# Shaping a nanobody against a Dendrobium X8 domain

A phenylalanine on a strand, flanked by a methionine and surrounded by largely polar loops, marks the site explored here on an X8 domain-containing protein from Dendrobium. Every structure and every change in binding described below is computed, not measured.

Target sequence: MLQAKRWCIAYPGANPGNLQNDINNICSSIDCSSIQPGGSCYQPNDLVSHASVVFNLYYKAHSSQPSACNFGGDAMFSLSDPCKDQFSVTL

Starting nanobody (VHH): QVQLQESGGGLVQPGGSLRLSCAASGLTSRNYQMSWYRQAPGKERELVATTRIGGGFTQYADSVKGRFTISRDNAKNTVSLQMNSLKPEDTAVYYCNLDLFGRRGTPTYWGQGTQVTVSS

This is the structural model for those sequences.
Amino acid sequence: MLQAKRWCIAYPGANPGNLQNDINNICSSIDCSSIQPGGSCYQPNDLVSHASVVFNLYYKAHSSQPSACNFGGDAMFSLSDPCKDQFSVTL
Amino acid sequence: QVQLQESGGGLVQPGGSLRLSCAASGLTSRNYQMSWYRQAPGKERELVATTRIGGGFTQYADSVKGRFTISRDNAKNTVSLQMNSLKPEDTAVYYCNLDLFGRRGTPTYWGQGTQVTVSS
Repeated sequence: MLQAKRWCIAYPGANPGNLQNDINNICSSIDCSSIQPGGSCYQPNDLVSHASVVFNLYYKAHSSQPSACNFGGDAMFSLSDPCKDQFSVTL
Repeated sequence: QVQLQESGGGLVQPGGSLRLSCAASGLTSRNYQMSWYRQAPGKERELVATTRIGGGFTQYADSVKGRFTISRDNAKNTVSLQMNSLKPEDTAVYYCNLDLFGRRGTPTYWGQGTQVTVSS
């Protein structure tokens, strides 16, 4: 089955505390400098946007395997790159 | 075992409408995302529309915004894709997809595909 181009982002309905924990856990092993001040993906400076960038970094680092896009159900698949097309995710 | 059943494809003239449907059976959780993908001859499969069951979140590819609407019947675990103002470039095999966000992974399921042809 051919794999379509997609990104892994934070599910906007996820618990904010869980999203922060997910960021902390991932960034303990992956370079997350892009979501820090001065980073190319820092803006917009909000939790869902930052979690989305971090989730997608992890996902791509794991060969875009579907199992790498989960984080206890805090993730979802997206049509948009969470860094380059940082639009507010609509509920 | 999760199974997806697609229906609703066919031939239609430019400007016409079709409604695709996909019913999921065998689900053990409501924590899933259902999507429509399409693949035209010689092109890569592309994600067209997606919706997260349980939260209402929905996205569309730019090429179909304003023309296609994904909707869901959570009681029947069914999603539909209403396709209006169809164009020849919408011609493709349309695939239903379900990603289940489980404890130990994200199993992915595909329907068999349904042909949509938009031709004068």

Numbering runs sequentially along each chain, without an antibody scheme. Initially, the binder's three variable loops, CDR1 to CDR3, gather around target M76 and F77, while its framework reaches target A4, R6 and L79. Each mutant is built from and compared with the reference, meaning the best design so far.

1. R52W+Q59H+T108Q greatly reduces predicted binding. In the reference, CDR2's R52 lies against target Y11 and M76 and hydrogen-bonds to the backbone of target G73 and A75. Binder Q59 bonds to target S78 and L79, while CDR3's T108 only grazes the surface. The mutant has no reliable modelled position, and the loss cannot be assigned to one replacement.

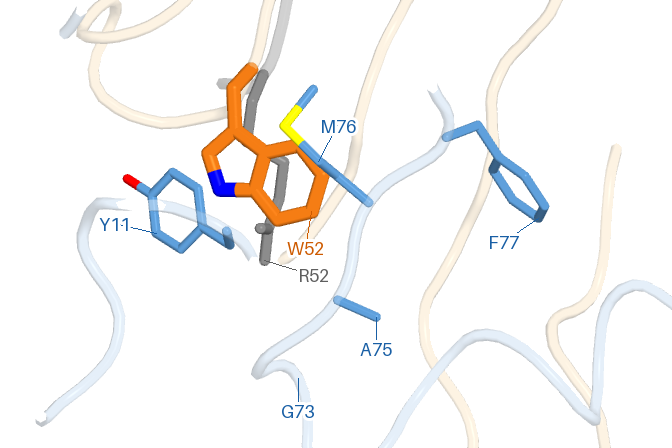
R52W laid onto the reference pose near target Y11, G73, A75 and M76, with the old side chain gray, the new one orange and target residues blue. Throughout, dashed lines are the polar contacts of just the one model drawn; a bond that most other predictions lack is treated as absent in the text.

2. G102Y is predicted to bind more weakly. This CDR3 position hydrogen-bonds to target N70 through its backbone, so tyrosine keeps the bond, but its ring gains no contact. Binder T106 also loses its packing against target F77. The loop may accommodate a large side chain poorly here.

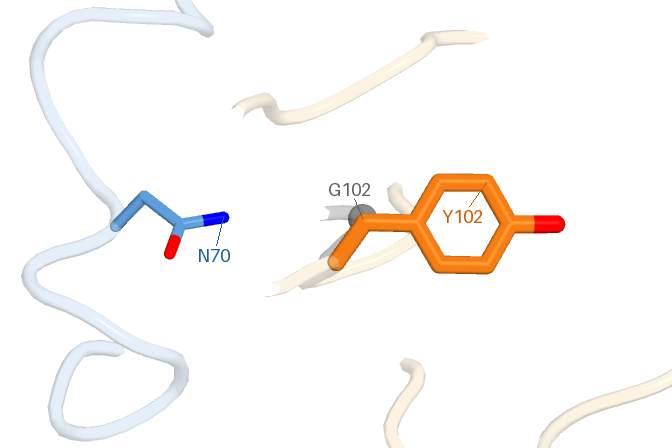
G102Y beside target N70.

3. With G102W+T106I, predicted binding is sharply reduced. Binder W102 retains the backbone bond to target N70. Further along CDR3, T106 hydrogen-bonds to target N70 and the backbone of target P66 and C69, whereas isoleucine only packs there. Losing the hydroxyl plausibly leaves polar groups unsatisfied, although the bulky tryptophan may contribute.

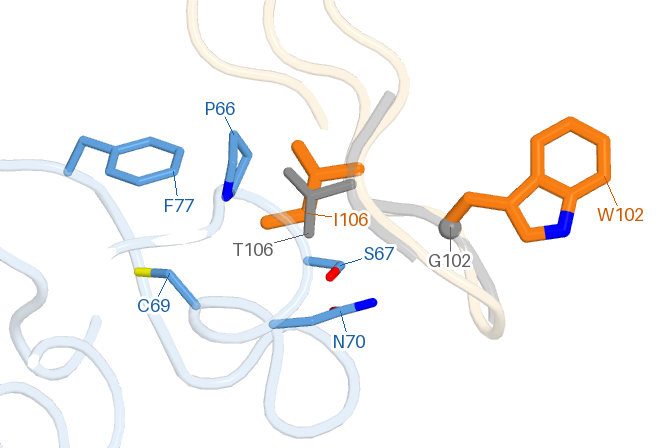
T106I and G102W with target P66, S67, C69, N70 and F77.

4. D99E+G102T improves predicted binding and becomes the reference. In CDR3, E99 keeps the salt bridge to target R6 and the packing against target F77, and T102 keeps the backbone bond to target N70. Glutamate's extra reach may help, but the contacts do not explain the gain. Binder T106 again leaves target F77, so that loss alone is unlikely to explain mutant 2.

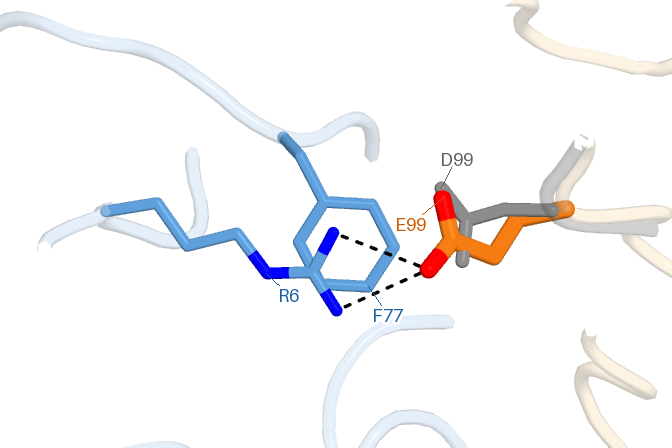
D99E with target R6 and F77.

5. R52W on its own reduces predicted binding. Tryptophan still rests against target Y11 and M76, but arginine's hydrogen bond to the backbone of target A75 disappears. Binder Q33 and F101 lose some packing, while binder R45 and W110 pick up target M1. Arginine probably suits this spot because it combines a nonpolar stem with a hydrogen-bonding tip.

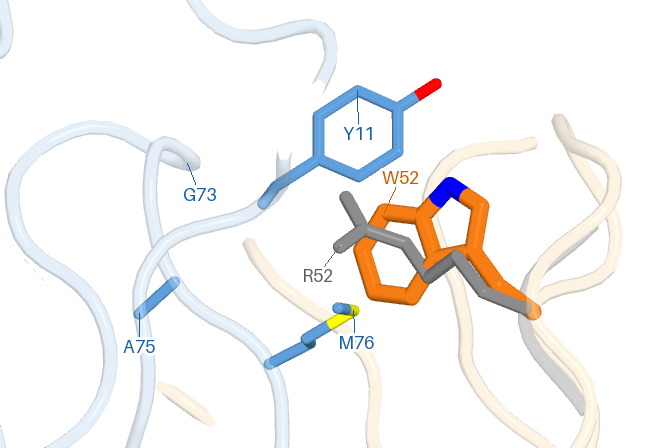
R52W among target Y11, G73, A75 and M76.

6. Q33Y is predicted to bind far more weakly. Q33, in CDR1, sits against target M76 and F77 and hydrogen-bonds to the latter's backbone. With tyrosine, no dependable arrangement of the complex emerges. A rigid ring may be too large for this central position, and it lacks glutamine's amide.

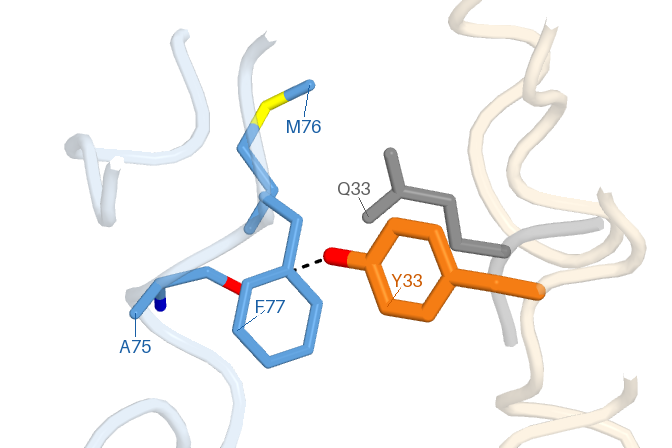
Q33Y near target A75, M76 and F77.

7. Q33K greatly reduces predicted binding. The mutant cannot be placed with confidence, so its contacts are unknown. Lysine is flexible, which suggests that avoiding a ring is not enough: a charged amine seems a poor substitute for a neutral amide beside the target's hydrophobic M76 and F77.

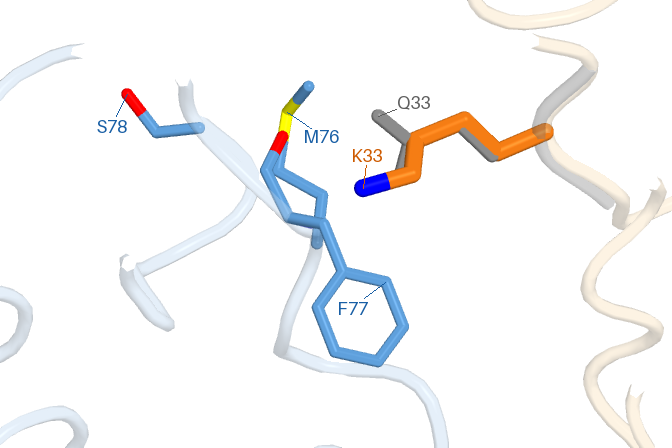
Q33K laid onto the reference pose, with target M76, F77 and S78.

8. For R52M+G55M+E99I, predicted binding is heavily reduced. The mutant gives up the side chains that bond to the backbone of target A75 and pair with target R6, and enlarges a CDR2 glycine that only brushes target Y11. The lost polar interactions are plausible causes, but no trustworthy pose is available to check.

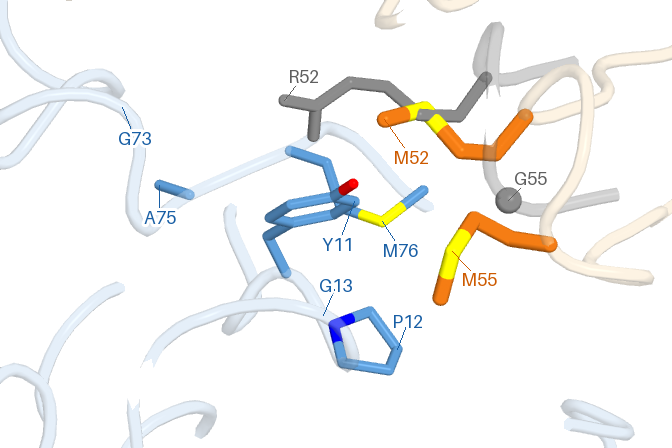
R52M and G55M near target Y11, P12, A75 and M76.

9. G56P leaves predicted binding essentially unchanged, and the reference stays. This CDR2 glycine just skims target L91, and proline makes no consistent contact. The loop apparently tolerates a more constrained backbone here without profiting from it.

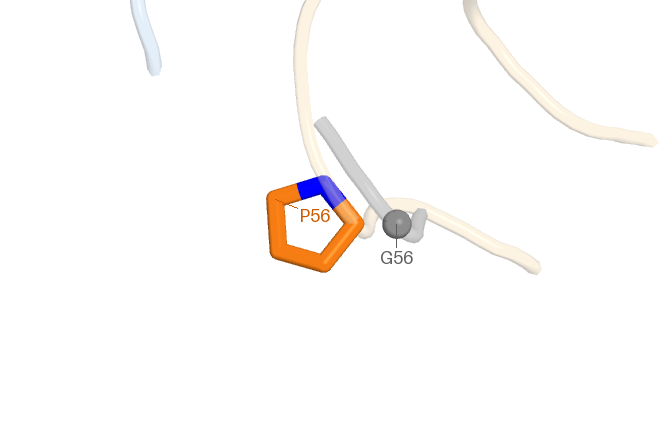
G56P, with no target residue close enough to draw.

10. G56L+F101R+T102D is predicted to bind much more weakly. CDR3's F101 lies across target N70, A75, M76 and F77, and arginine trades that packing for hydrogen bonds to the backbone of target C69 and A75. Binder D102 loses the bond to target N70, binder T106 leaves target P66, and binder L56 finds no lasting partner. The new bonds seem insufficient to offset these losses.

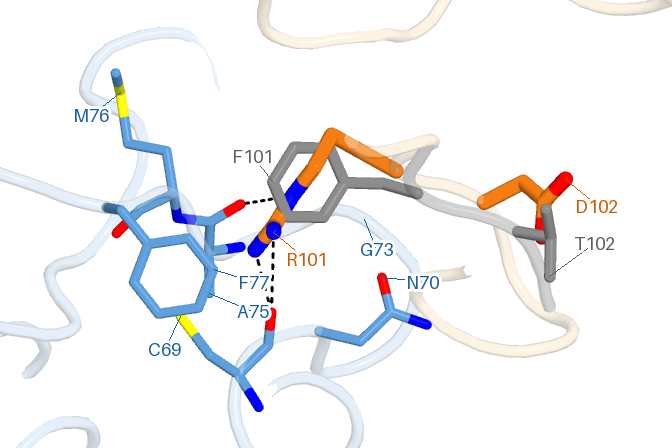
F101R and T102D with target C69, N70, A75, M76 and F77.

11. E99D+T102I+G105R reduces predicted binding. Binder D99 keeps the salt bridge to target R6, and R105, also in CDR3, keeps a backbone bond to target N70. Binder I102 loses its own bond to that asparagine, while binder T106 regains target F77. The missing bond may matter, as may the shorter acid or the added arginine.

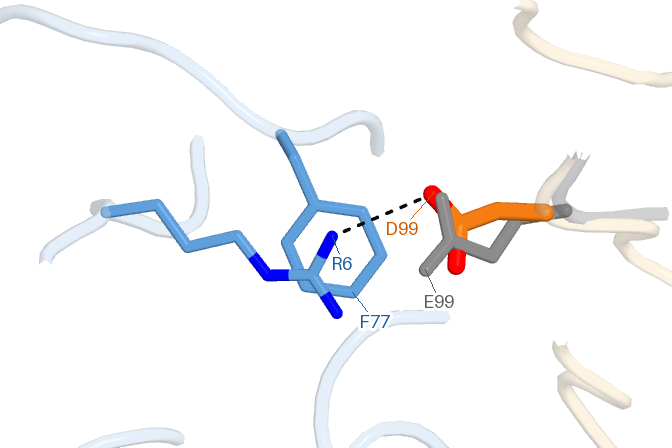
E99D with target R6 and F77.

12. With Q59H+T106I, predicted binding is greatly reduced. The replacements affect two hydrogen-bonding clusters: binder Q59 with target S78 and L79, and binder T106 with target P66, C69 and N70. No reliable pose results. Each replacement also appears in an earlier mutant with much weaker predicted binding, but neither is tested alone.

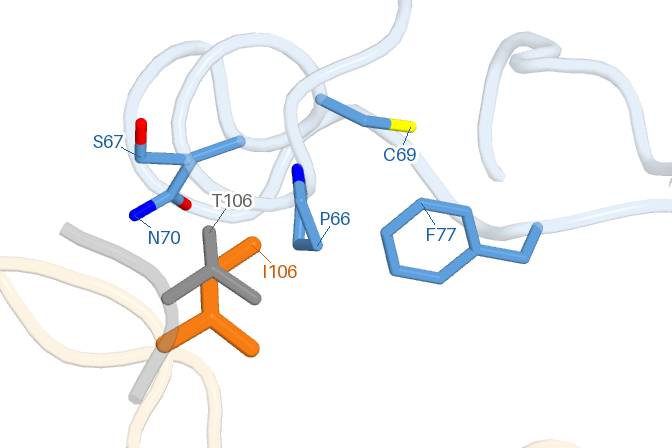
T106I near target P66, S67, C69, N70 and F77.

13. F57M+T108I is predicted to bind far more weakly. CDR2's F57 spans target I9, P12, M76 and V89, of which methionine reaches only P12 and M76. Binder I108 gains packing against target P66, which threonine scarcely reaches. Thinner coverage of the hydrophobic patch is a reasonable explanation, though the two replacements are not separated.

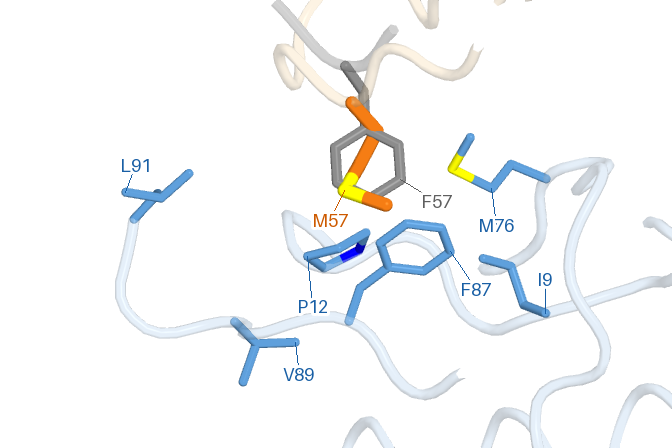
F57M among target I9, P12, M76 and V89.

14. G56P+R104T+G105A is predicted to bind more tightly and becomes the reference. Binder P56 now rests against target L91. In CDR3, T104 lightly touches target N70, where arginine had no stable contact, and A105 keeps its backbone bond. Binder N31 and T102 gain bonds to the backbone of target G73, and binder F57 gains target Y11, although binder F101 loses target N70. Since G56P alone is neutral, the CDR3 replacements probably contribute, perhaps by resettling the loop.

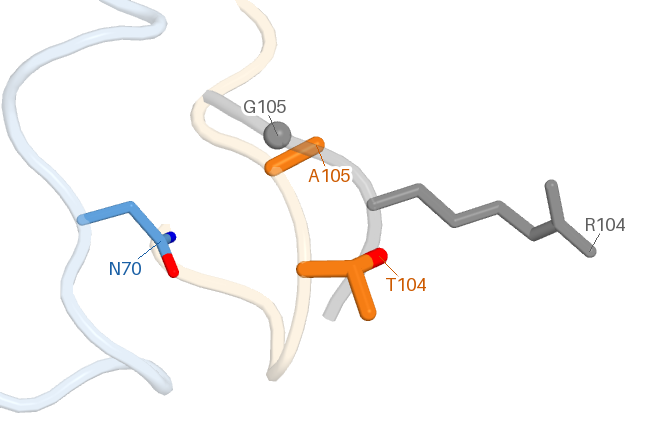
G105A and R104T beside target N70.

15. Q33W sharply reduces predicted binding. Glutamine's packing against target M76 and F77, and its bond to that strand, give way to a complex with no convincing pose. Together with the tyrosine and lysine results, this suggests a position sensitive to both size and hydrogen-bonding chemistry.

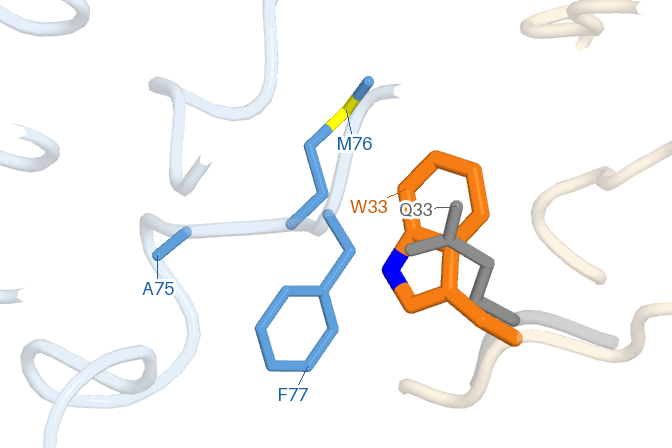
Q33W near target A75, M76 and F77.

16. G55I improves predicted binding and is carried into the reference. The CDR2 glycine has no steady partner, whereas isoleucine nestles against target Y11, P12 and M76. Binder F57 gives up the first two and binder Q33 the third, while binder F101 gains target G73. This lone replacement earns the credit, probably because a branched hydrocarbon fits the nonpolar patch well. Any similar benefit of methionine in mutant 8 could be masked by its accompanying replacements.

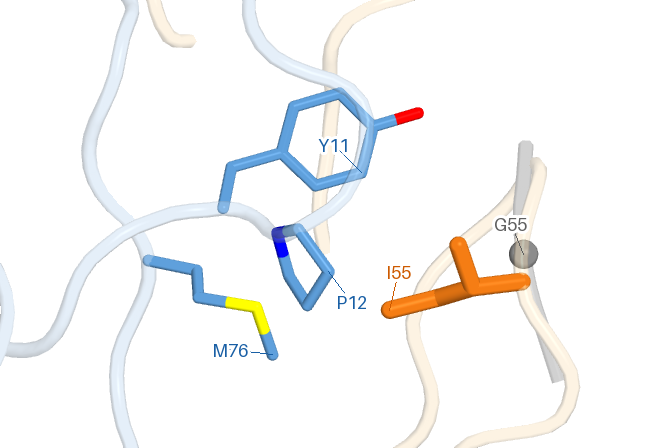
G55I with target Y11, P12 and M76.

17. F101S is predicted to bind much more weakly. Phenylalanine covers target G73, A75, M76 and F77, but the small, polar serine hardly reaches the surface. Neighbouring binder T102 also loses its backbone bond to target G73. The ring appears both to supply packing and to hold CDR3 in place.

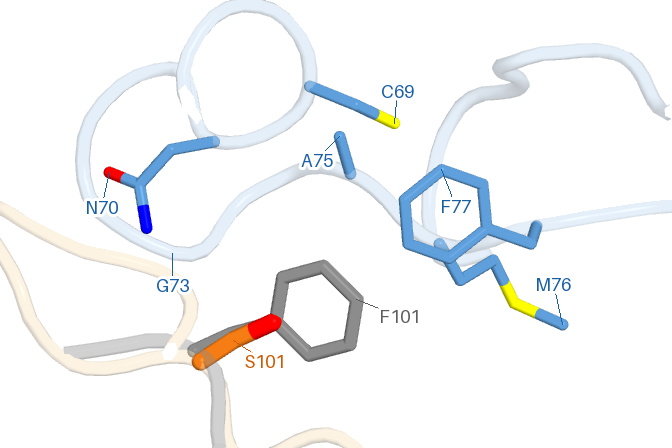
F101S near target N70, G73, A75, M76 and F77.

18. I53V+F101L+R103K reduces predicted binding. Binder positions 53 and 103 make only glancing contacts before and after, whereas L101 retains just target A75 from the ring's footprint. Binder T106 regains target P66 and F77, and framework E44 loses target L2. The missing ring is the likeliest cause, suggesting that hydrophobicity without breadth is insufficient here.

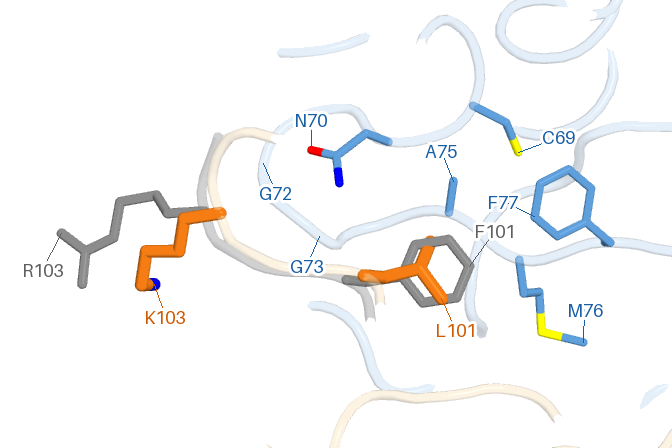
F101L and R103K near target N70, G72, G73, A75, M76 and F77.

The best design overall is mutant 16, which carries G55I+G56P+D99E+G102T+R104T+G105A. It is predicted to bind far more tightly than the starting nanobody, and its interface is modelled with confidence.

Final sequence: QVQLQESGGGLVQPGGSLRLSCAASGLTSRNYQMSWYRQAPGKERELVATTRIGIPFTQYADSVKGRFTISRDNAKNTVSLQMNSLKPEDTAVYYCNLELFTRTATPTYWGQGTQVTVSS

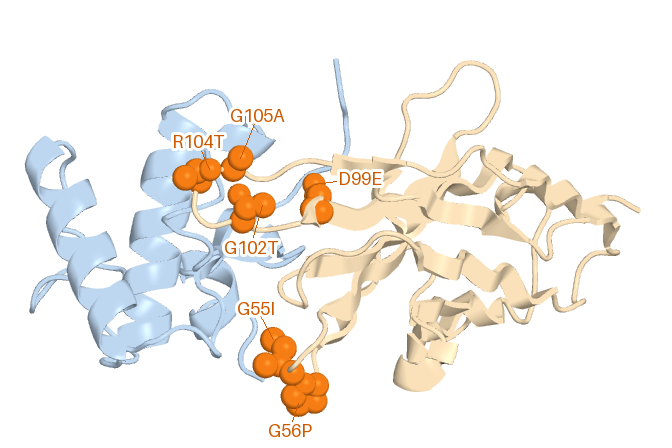
The whole final complex, with the target pale blue, the binder pale orange and side chains that differ from the start as orange spheres.

The predictions favor a binder that covers the target's nonpolar center while hydrogen-bonding to the nearby backbone. The clearest preferences are a broad aromatic ring at binder 101 over target M76 and F77, glutamine at binder 33 against the backbone of target F77, and a branched hydrophobic side chain at binder 55 beside target Y11 and P12. Arginine is preferred to tryptophan at binder 52, although its contacts in the final design are packing alone.

Support for the remaining positions comes mostly from combined replacements and is less certain. On the binder, the predictions favor phenylalanine at 57, glutamine at 59 facing target S78 to S80, an acid at 99 to pair with target R6, and threonine at 106 bonding to target C69 and N70. Compact residues such as T102 and A105 appear to suit the stretch of CDR3 whose backbone meets target N70 and G73. The changes to avoid are rings or lysine at binder 33, bulky aromatics at 102, loss of the ring at 101 and, more tentatively, purely hydrophobic side chains in place of the polar ones at 99 and 106.